Mutational analysis of a minibinder against the phosphohistidine phosphatase SixA

The target is the phosphohistidine phosphatase SixA from Lunatimonas.

Target sequence: MKRILTLLRHGEAEIGYGMREDYVRNLTGHGVSQLTRLSNVLDSRQIYFDLTLYSPARRTTQTMEILDGKLELGVKISDRGIYESSLAELLRVVQKLPPTYNQVLLVGHNPGITHLQGYLSGDSSIMFSPGMLVRVSLDVEGWDLVSRSSATLLEVIQ

Starting binder sequence: MEKKSSLKSVLDLLISFGVEVPQEVYAYSEEFDNAETELEIKDGRIKVKLKKDGIELEVSFKAKKGEINEEELRRKFKESLREN

A model of the two together, with the target as the first chain:
């Protein structure tokens, strides 16, 4: 089965002041609308996930929850290591994915998720906006083999 | 209730009650071999949540109507939890 990694930046979130407030920033009403429309598009295409990883920050958790109300997300893993992570940290998360999963969703934050997409596809021209989703198909035969330009860009939604 | 169990033992328990459990869910058994574990049966679904080392895993399964003895499952789950 073809391995597909779907990367999603959380929806638009309220402006926070200070590090403590950043972690608990809520999605805005516009952010909720972004993700509701996204969920409908994914559902209409019968897109599903057998594994979903997300940052435990409030805005990424809320993003996951909106998708979960419409889509099959599979096993859901909240991993603090995704919160505001670097390219290297996110790449490690991807490389450690169990080989039995094929349709993986990762809900994360900029700039790490933008850097990860560019690293995987070799196309650094894509910048994630809030609620933006990118799907890449692995060109290698396992998550542990993922490296620079080891995936093909399939689509960008929003 | 922060009593602990393992992902493998909870999945095995669910299978023994007739729940369909995909094999790929077992892939995290080593990571969650001793984790704070919760089970919730509600609205036709069985939800299992495990917490260890700042990582939380949640997986949900259909509870086939009339085929699962929910009270017995809850009882067996509580018995399977370990306290020292």
């Amino acid at each position: 089965m073809k391995r597909i990694l779907t990367l999603l930046r959380h929806g638009e979130a309220e402006i926070g002041y200070g590090m403590r407030e950043d972690y608990v920033r809520n999605l805005t009403g516009h952010g909720v609308s972004q993700l509701t429309r996204l969920s409908n598009v994914l559902d209409s295409r019968q897109i599903y996930f057998d594994l979903t990883l997300y940052s435990p920050a409030r805005r990424t958790t809320q993003t996951m929850e909106i998708l979960d109300g419409k889509l099959e997300l599979g096993v859901k893993i909240s991993d603090r290591g995704i919160y505001e992570s670097s390219l290297a940290e996110l790449l490690r998360v991807v490389q450690k994915l169990p080989p039995t999963y094929n349709q993986v969703l990762l809900v994360g934050h900029n700039p790490g998720i933008t850097h990860l997409q560019g690293y995987l596809s070799g196309d650094s021209s894509i910048m994630f906006s809030p609620g933006m989703l990118v799907r890449v198909s692995l060109d290698v035969e396992g998550w542990d083999l993922v490296s620079r330009s080891s995936a093909t860009l399939l689509e960008v939604i929003q | 209730m922060e009593k602990k169990s393992s992902l493998k033992s909870v999945l095995d328990l669910l299978i023994s009650f007739g729940v369909e459990v995909p094999q790929e869910v077992y892939a995290y058994s080593e990571e969650f071999d001793n984790a704070e574990t919760e089970l919730e049966i509600k609205d036709g679904r069985i939800k299992v949540k495990l917490k260890k080392d700042g990582i939380e895993l949640e997986v949900s399964f259909k509870a086939k109507k009339g085929e699962i003895n929910e009270e017995e499952l809850r009882r067996k789950f509580k018995e399977s939890l370990r306290e020292n």

All structures and effects on binding described here come from computational prediction, not from measurement.

The first candidate carries A27L, which seems to diminish predicted affinity sharply. In the starting design, Ala27 of the binder's second helix rests against target Pro98, whereas the mutant cannot be placed reliably on the target. Leucine may be too bulky for so close an approach. The starting design remains the template, the best design so far, on which each candidate is built.

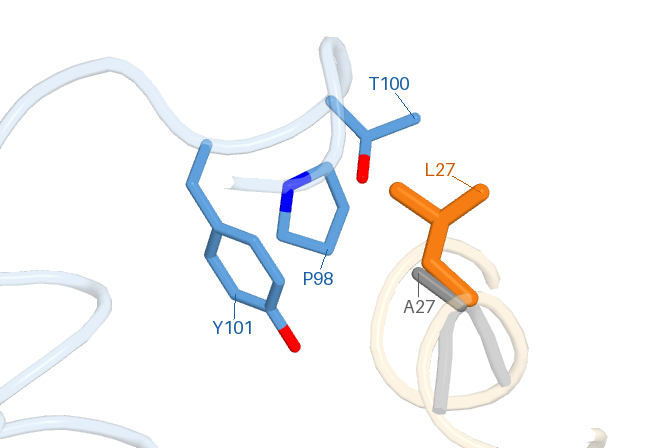
A27L overlaid on the earlier pose near target Pro98, Thr100 and Tyr101, with the old side chain in gray, the new one in orange and target residues in blue. Throughout, dashed lines are the polar contacts of just the one model drawn; the description keeps to bonds found in a majority of the models.

The next entry is Y28V/E56S; relative to the template, predicted binding deteriorates severely. Binder Tyr28, on the same helix, lies against target Leu51, Ile77, Pro98 and Tyr101, while Glu56, on the binder's third strand, forms a backbone hydrogen bond with target Ser78. The mutant has no dependable bound arrangement and is dropped. Loss of the large ring is a plausible cause, but the two mutations are not separated.

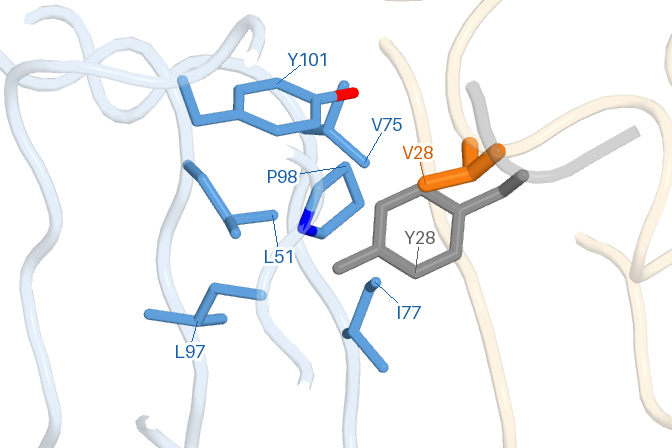
Y28V shown with target Leu51, Val75, Ile77, Pro98 and Tyr101.

When V25G/E58R is introduced, the modelled complex is far weaker. In the template, binder Val25 touches target Val75, and binder Glu58 pairs with target Lys76 through both its backbone and a salt bridge. Glycine removes a nonpolar contact and can loosen a helix, while arginine puts a positive charge beside the lysine. Either could explain why no credible complex emerges, and neither is retained.

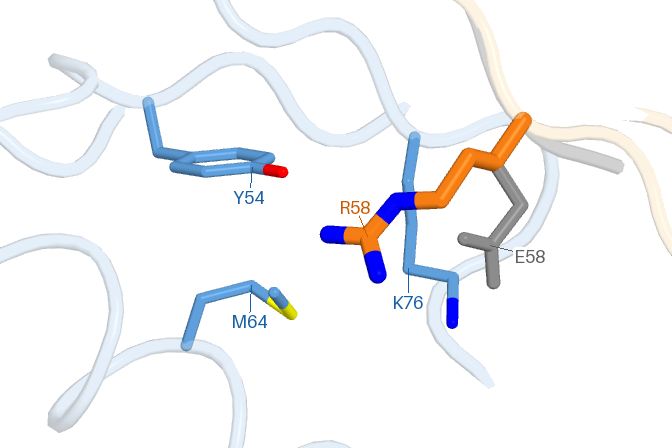
E58R overlaid on the earlier pose near target Tyr54, Met64 and Lys76.

E24K seems to enhance predicted affinity greatly. Glu24, in the binder's second helix, lies against target Tyr101 and hydrogen-bonds to it through the backbone. Lysine preserves both interactions and adds a salt bridge to target Asp50. The gain probably comes from replacing a negative charge with a positive one near this acidic loop residue. This candidate becomes the template.

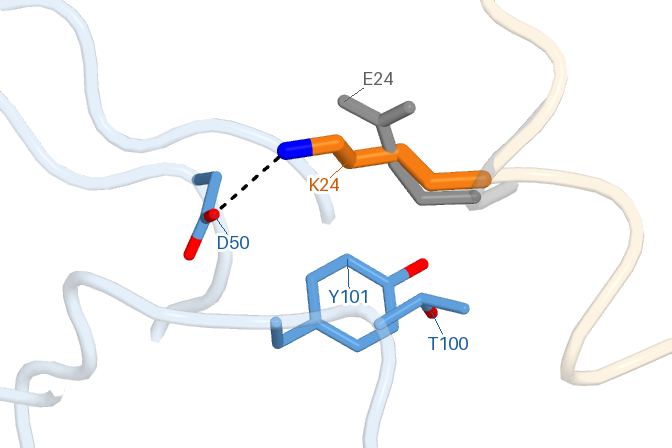
E24K shown with target Asp50, Thr100 and Tyr101.

For Y28F, predicted binding improves relative to the template. The binder's ring keeps its contacts with target Leu51, Ile77, Pro98 and Tyr101 and now reaches Val75, while binder Lys24 gains contact with target Thr100. Without the hydroxyl, the ring presumably sits more comfortably in this largely nonpolar patch. Y28F is carried forward alongside E24K.

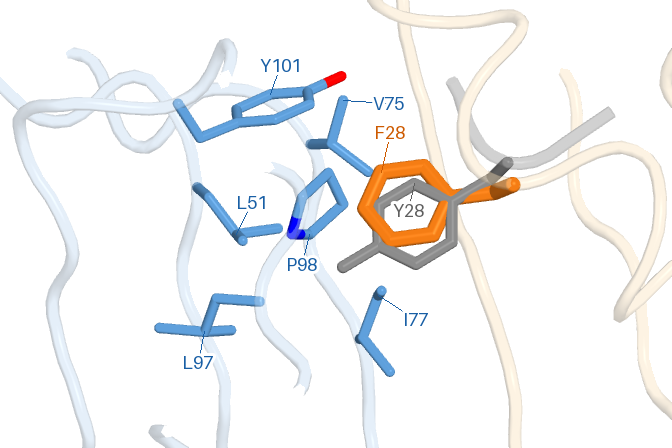
Y28F shown with target Leu51, Val75, Ile77, Pro98 and Tyr101.

When Q23E is introduced, the computed complex is essentially no different. Although it adjoins Lys24 in the binder helix, position 23 makes no lasting contact with the target as either glutamine or glutamate, so the added charge has no evident partner. The template keeps Gln23.

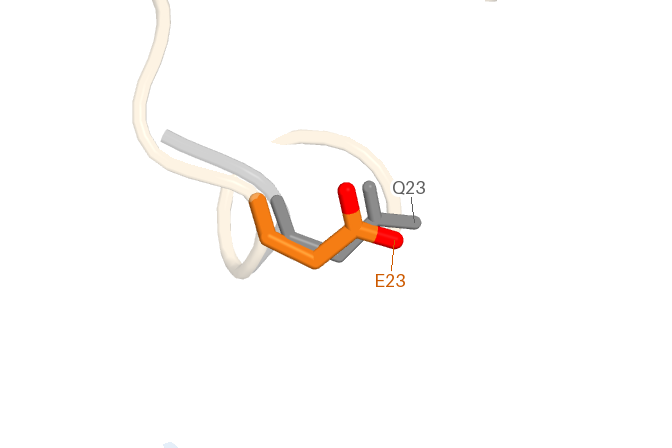
Q23E, with no target residue near enough to be drawn.

I55D/E56F seems to leave predicted affinity about intact. On the binder's third strand, Ile55 lies against target Asp79. Aspartate instead contacts target Ser78 and Arg80, hydrogen-bonding to the former and to the backbone of the latter, but it also brings its negative charge close to Asp79. Binder Phe56 keeps the backbone pairing with Ser78 and adds a further hydrogen bond to it. Elsewhere, binder Phe32 meets target Ile77, and the backbone of binder Asp53 bonds to Arg80. Charge repulsion may offset these additions, and the pair is not adopted.

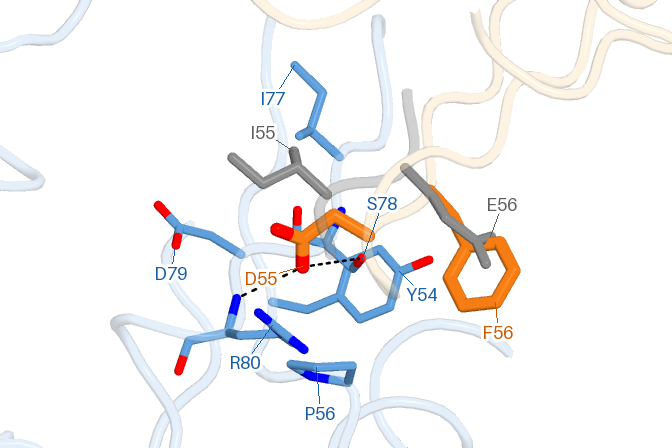
I55D/E56F shown with target Ile77, Ser78, Asp79 and Arg80.

With T37S/I55K, predicted binding improves over the template. Position 37, on the binder's first strand, has no persistent target contact before or after mutation. Binder Lys55 stays against target Asp79, as isoleucine did, and adds a salt bridge to it. That charge pairing is the likelier source of the gain, although neither mutation is tested alone. Both enter the template.

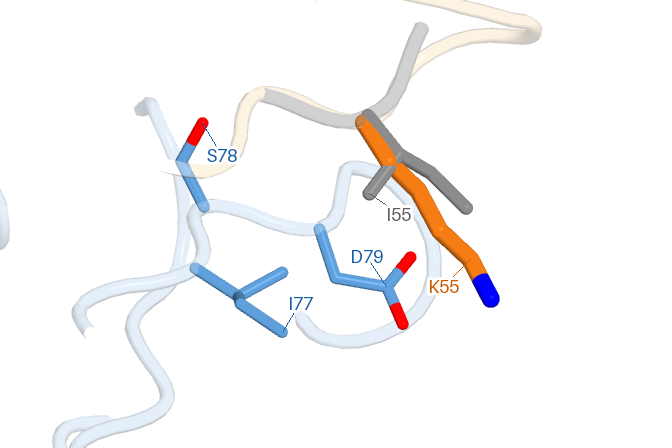
I55K shown with target Ile77, Ser78 and Asp79.

When E56I is introduced, the modelled complex is about as tight as before. Binder Ile56 makes the same backbone hydrogen bond to target Ser78 as glutamate does. Exchanging a charged side chain for a nonpolar one appears to matter little where the main chain makes the contact. Glu56 stays.

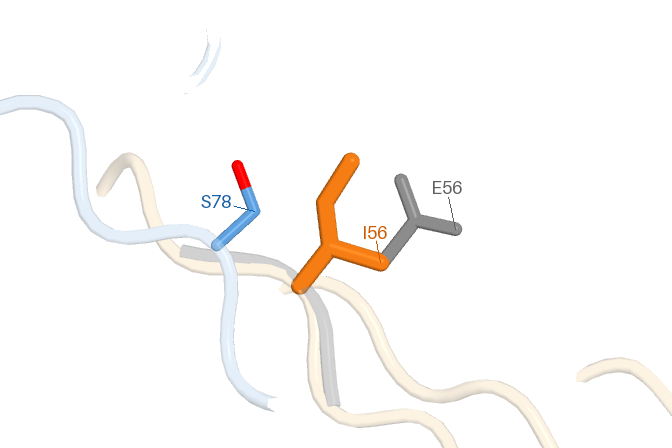
E56I shown with target Ser78.

F28I seems to diminish predicted affinity. Binder Phe28 spans target Leu51, Val75, Ile77, Pro98 and Tyr101, but isoleucine reaches only Pro98. Binder Phe32 picks up Ile77, while binder Lys24 loses target Thr100. Nonpolar character alone is apparently insufficient, since the smaller, branched side chain cannot cover the same surface as a ring. Phe28 is kept.

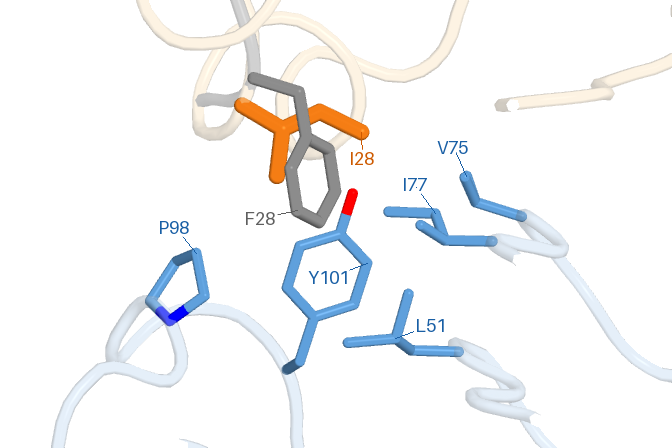
F28I shown with target Leu51, Val75, Ile77, Pro98 and Tyr101.

For E56T, predicted binding persists nearly unchanged. Threonine is well suited to a strand, and at binder position 56 it maintains the backbone bond to target Ser78 without adding any contact. The template is unaltered.

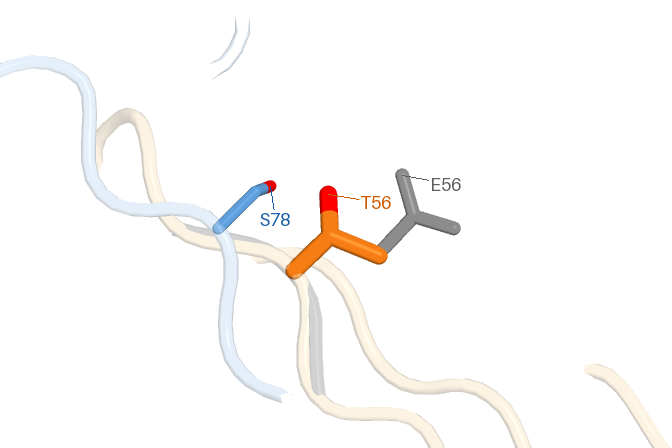
E56T shown with target Ser78.

When L57V is introduced, the computed complex is much weaker. Leu57, on the binder's third strand, lies against both Val75 and Ile77 of the target strand. Valine keeps Ile77 but loses Val75, and the contact between binder Lys24 and target Thr100 also disappears. The shorter side chain probably leaves a gap in the nonpolar center of the interface. Leu57 is retained.

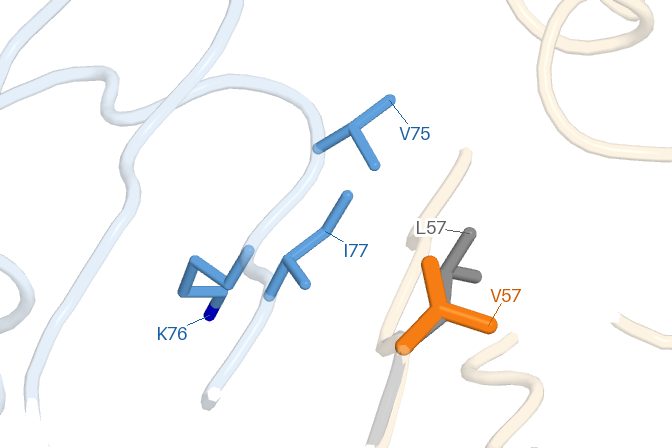
L57V shown with target Val75, Lys76 and Ile77.

K24Y seems to diminish predicted affinity substantially. Binder Tyr24 touches target Asp50 and Tyr101 and keeps the backbone hydrogen bond to Tyr101, but the salt bridge and the Thr100 contact are gone. A regained contact between binder Val25 and target Val75 does not compensate. Together with E24K, this suggests that Asp50 calls for a positive partner rather than bulk. Lys24 stays.

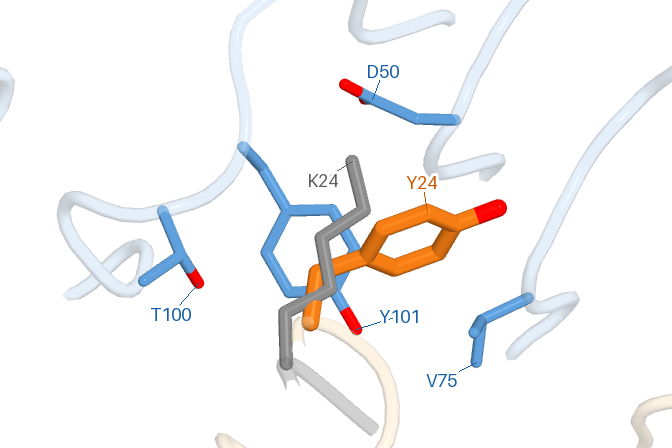
K24Y shown with target Asp50, Val75, Thr100 and Tyr101.

The next entry is F28Y/E58H; predicted binding remains about level with the template. Binder Tyr28 loses target Val75, which binder Val25 now touches, and binder Lys24 loses target Thr100. Binder His58 still rests on target Lys76 and pairs with its backbone. It gives up the salt bridge but also removes a negative charge near target Asp68. Because Y28F alone was favorable, that relief may balance the losses, although the contacts do not settle the matter. Neither mutation is adopted.

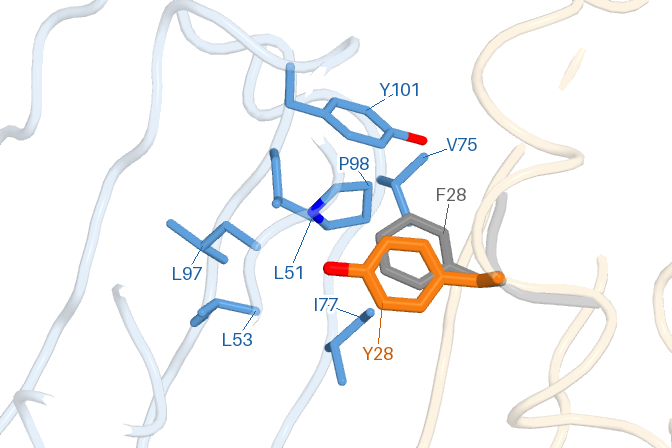
F28Y shown with target Leu51, Val75, Ile77, Pro98 and Tyr101.

When E56K is introduced, the modelled complex is again much the same. Binder Lys56 preserves the backbone bond to target Ser78, and even charge reversal has little effect, consistent with a side chain that does not engage the target. The template keeps Glu56.

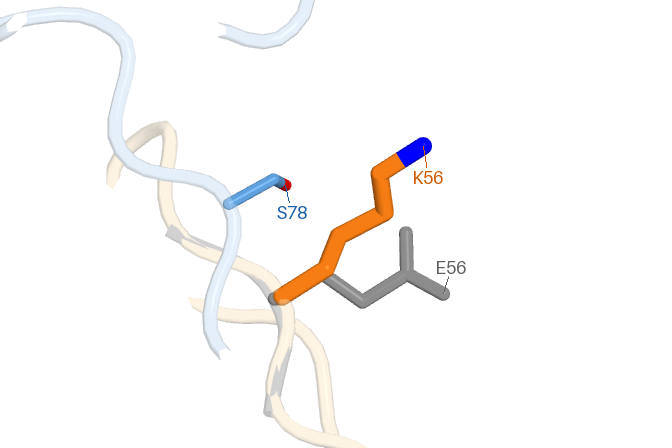
E56K shown with target Ser78.

L57M seems to leave predicted affinity essentially intact. Like leucine, binder Met57 contacts both target Val75 and Ile77. Its tolerance, in contrast to valine, suggests that this position needs enough nonpolar length to reach both residues. With no clear gain, Leu57 remains.

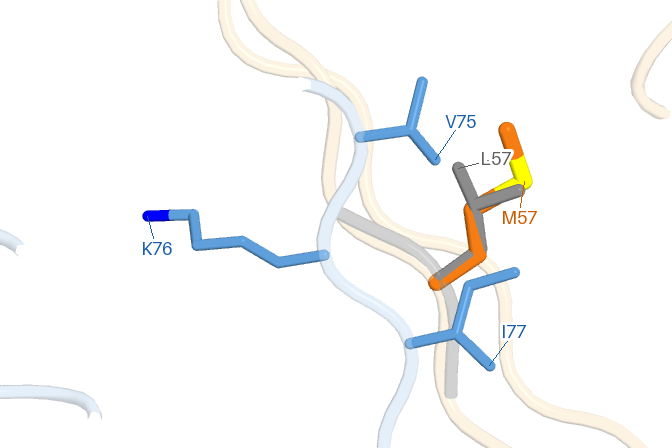
L57M shown with target Val75, Lys76 and Ile77.

The best design overall carries E24K/Y28F/T37S/I55K. Its interface is modelled with confidence, and it is predicted to bind far better than the starting design.

Final binder sequence: MEKKSSLKSVLDLLISFGVEVPQKVYAFSEEFDNAESELEIKDGRIKVKLKKDGKELEVSFKAKKGEINEEELRRKFKESLREN

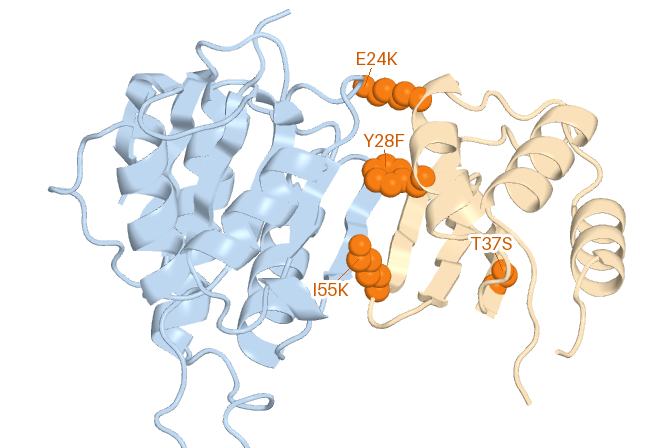
The whole final complex, with the target in pale blue, the binder in pale orange and side chains that differ from the start as orange spheres.

The predictions favor a binder that pairs a strand with the target's strand and lays a helix over the adjoining nonpolar patch. Backbone hydrogen bonds join binder Gly54, Glu56 and Glu58 to target Arg80, Ser78 and Lys76, respectively, and position 56 accepts varied side chains. The patch is best served by an aromatic ring at binder position 28, preferably phenylalanine, and by leucine or methionine at 57 across target Val75 and Ile77. Binder Ala27 fits against target Pro98, and binder Val59 adds contact with Val75. At the edges, the models favor lysine at binder position 24 opposite target Asp50 and, less certainly, at 55 opposite Asp79. Binder Glu58 complements target Lys76, although its salt bridge may be dispensable.

The predictions argue against leucine at binder position 27, smaller branched residues at 28 or 57, and glutamate or tyrosine at 24. Glycine at 25 and arginine at 58 are also suspect, but they are tested only together.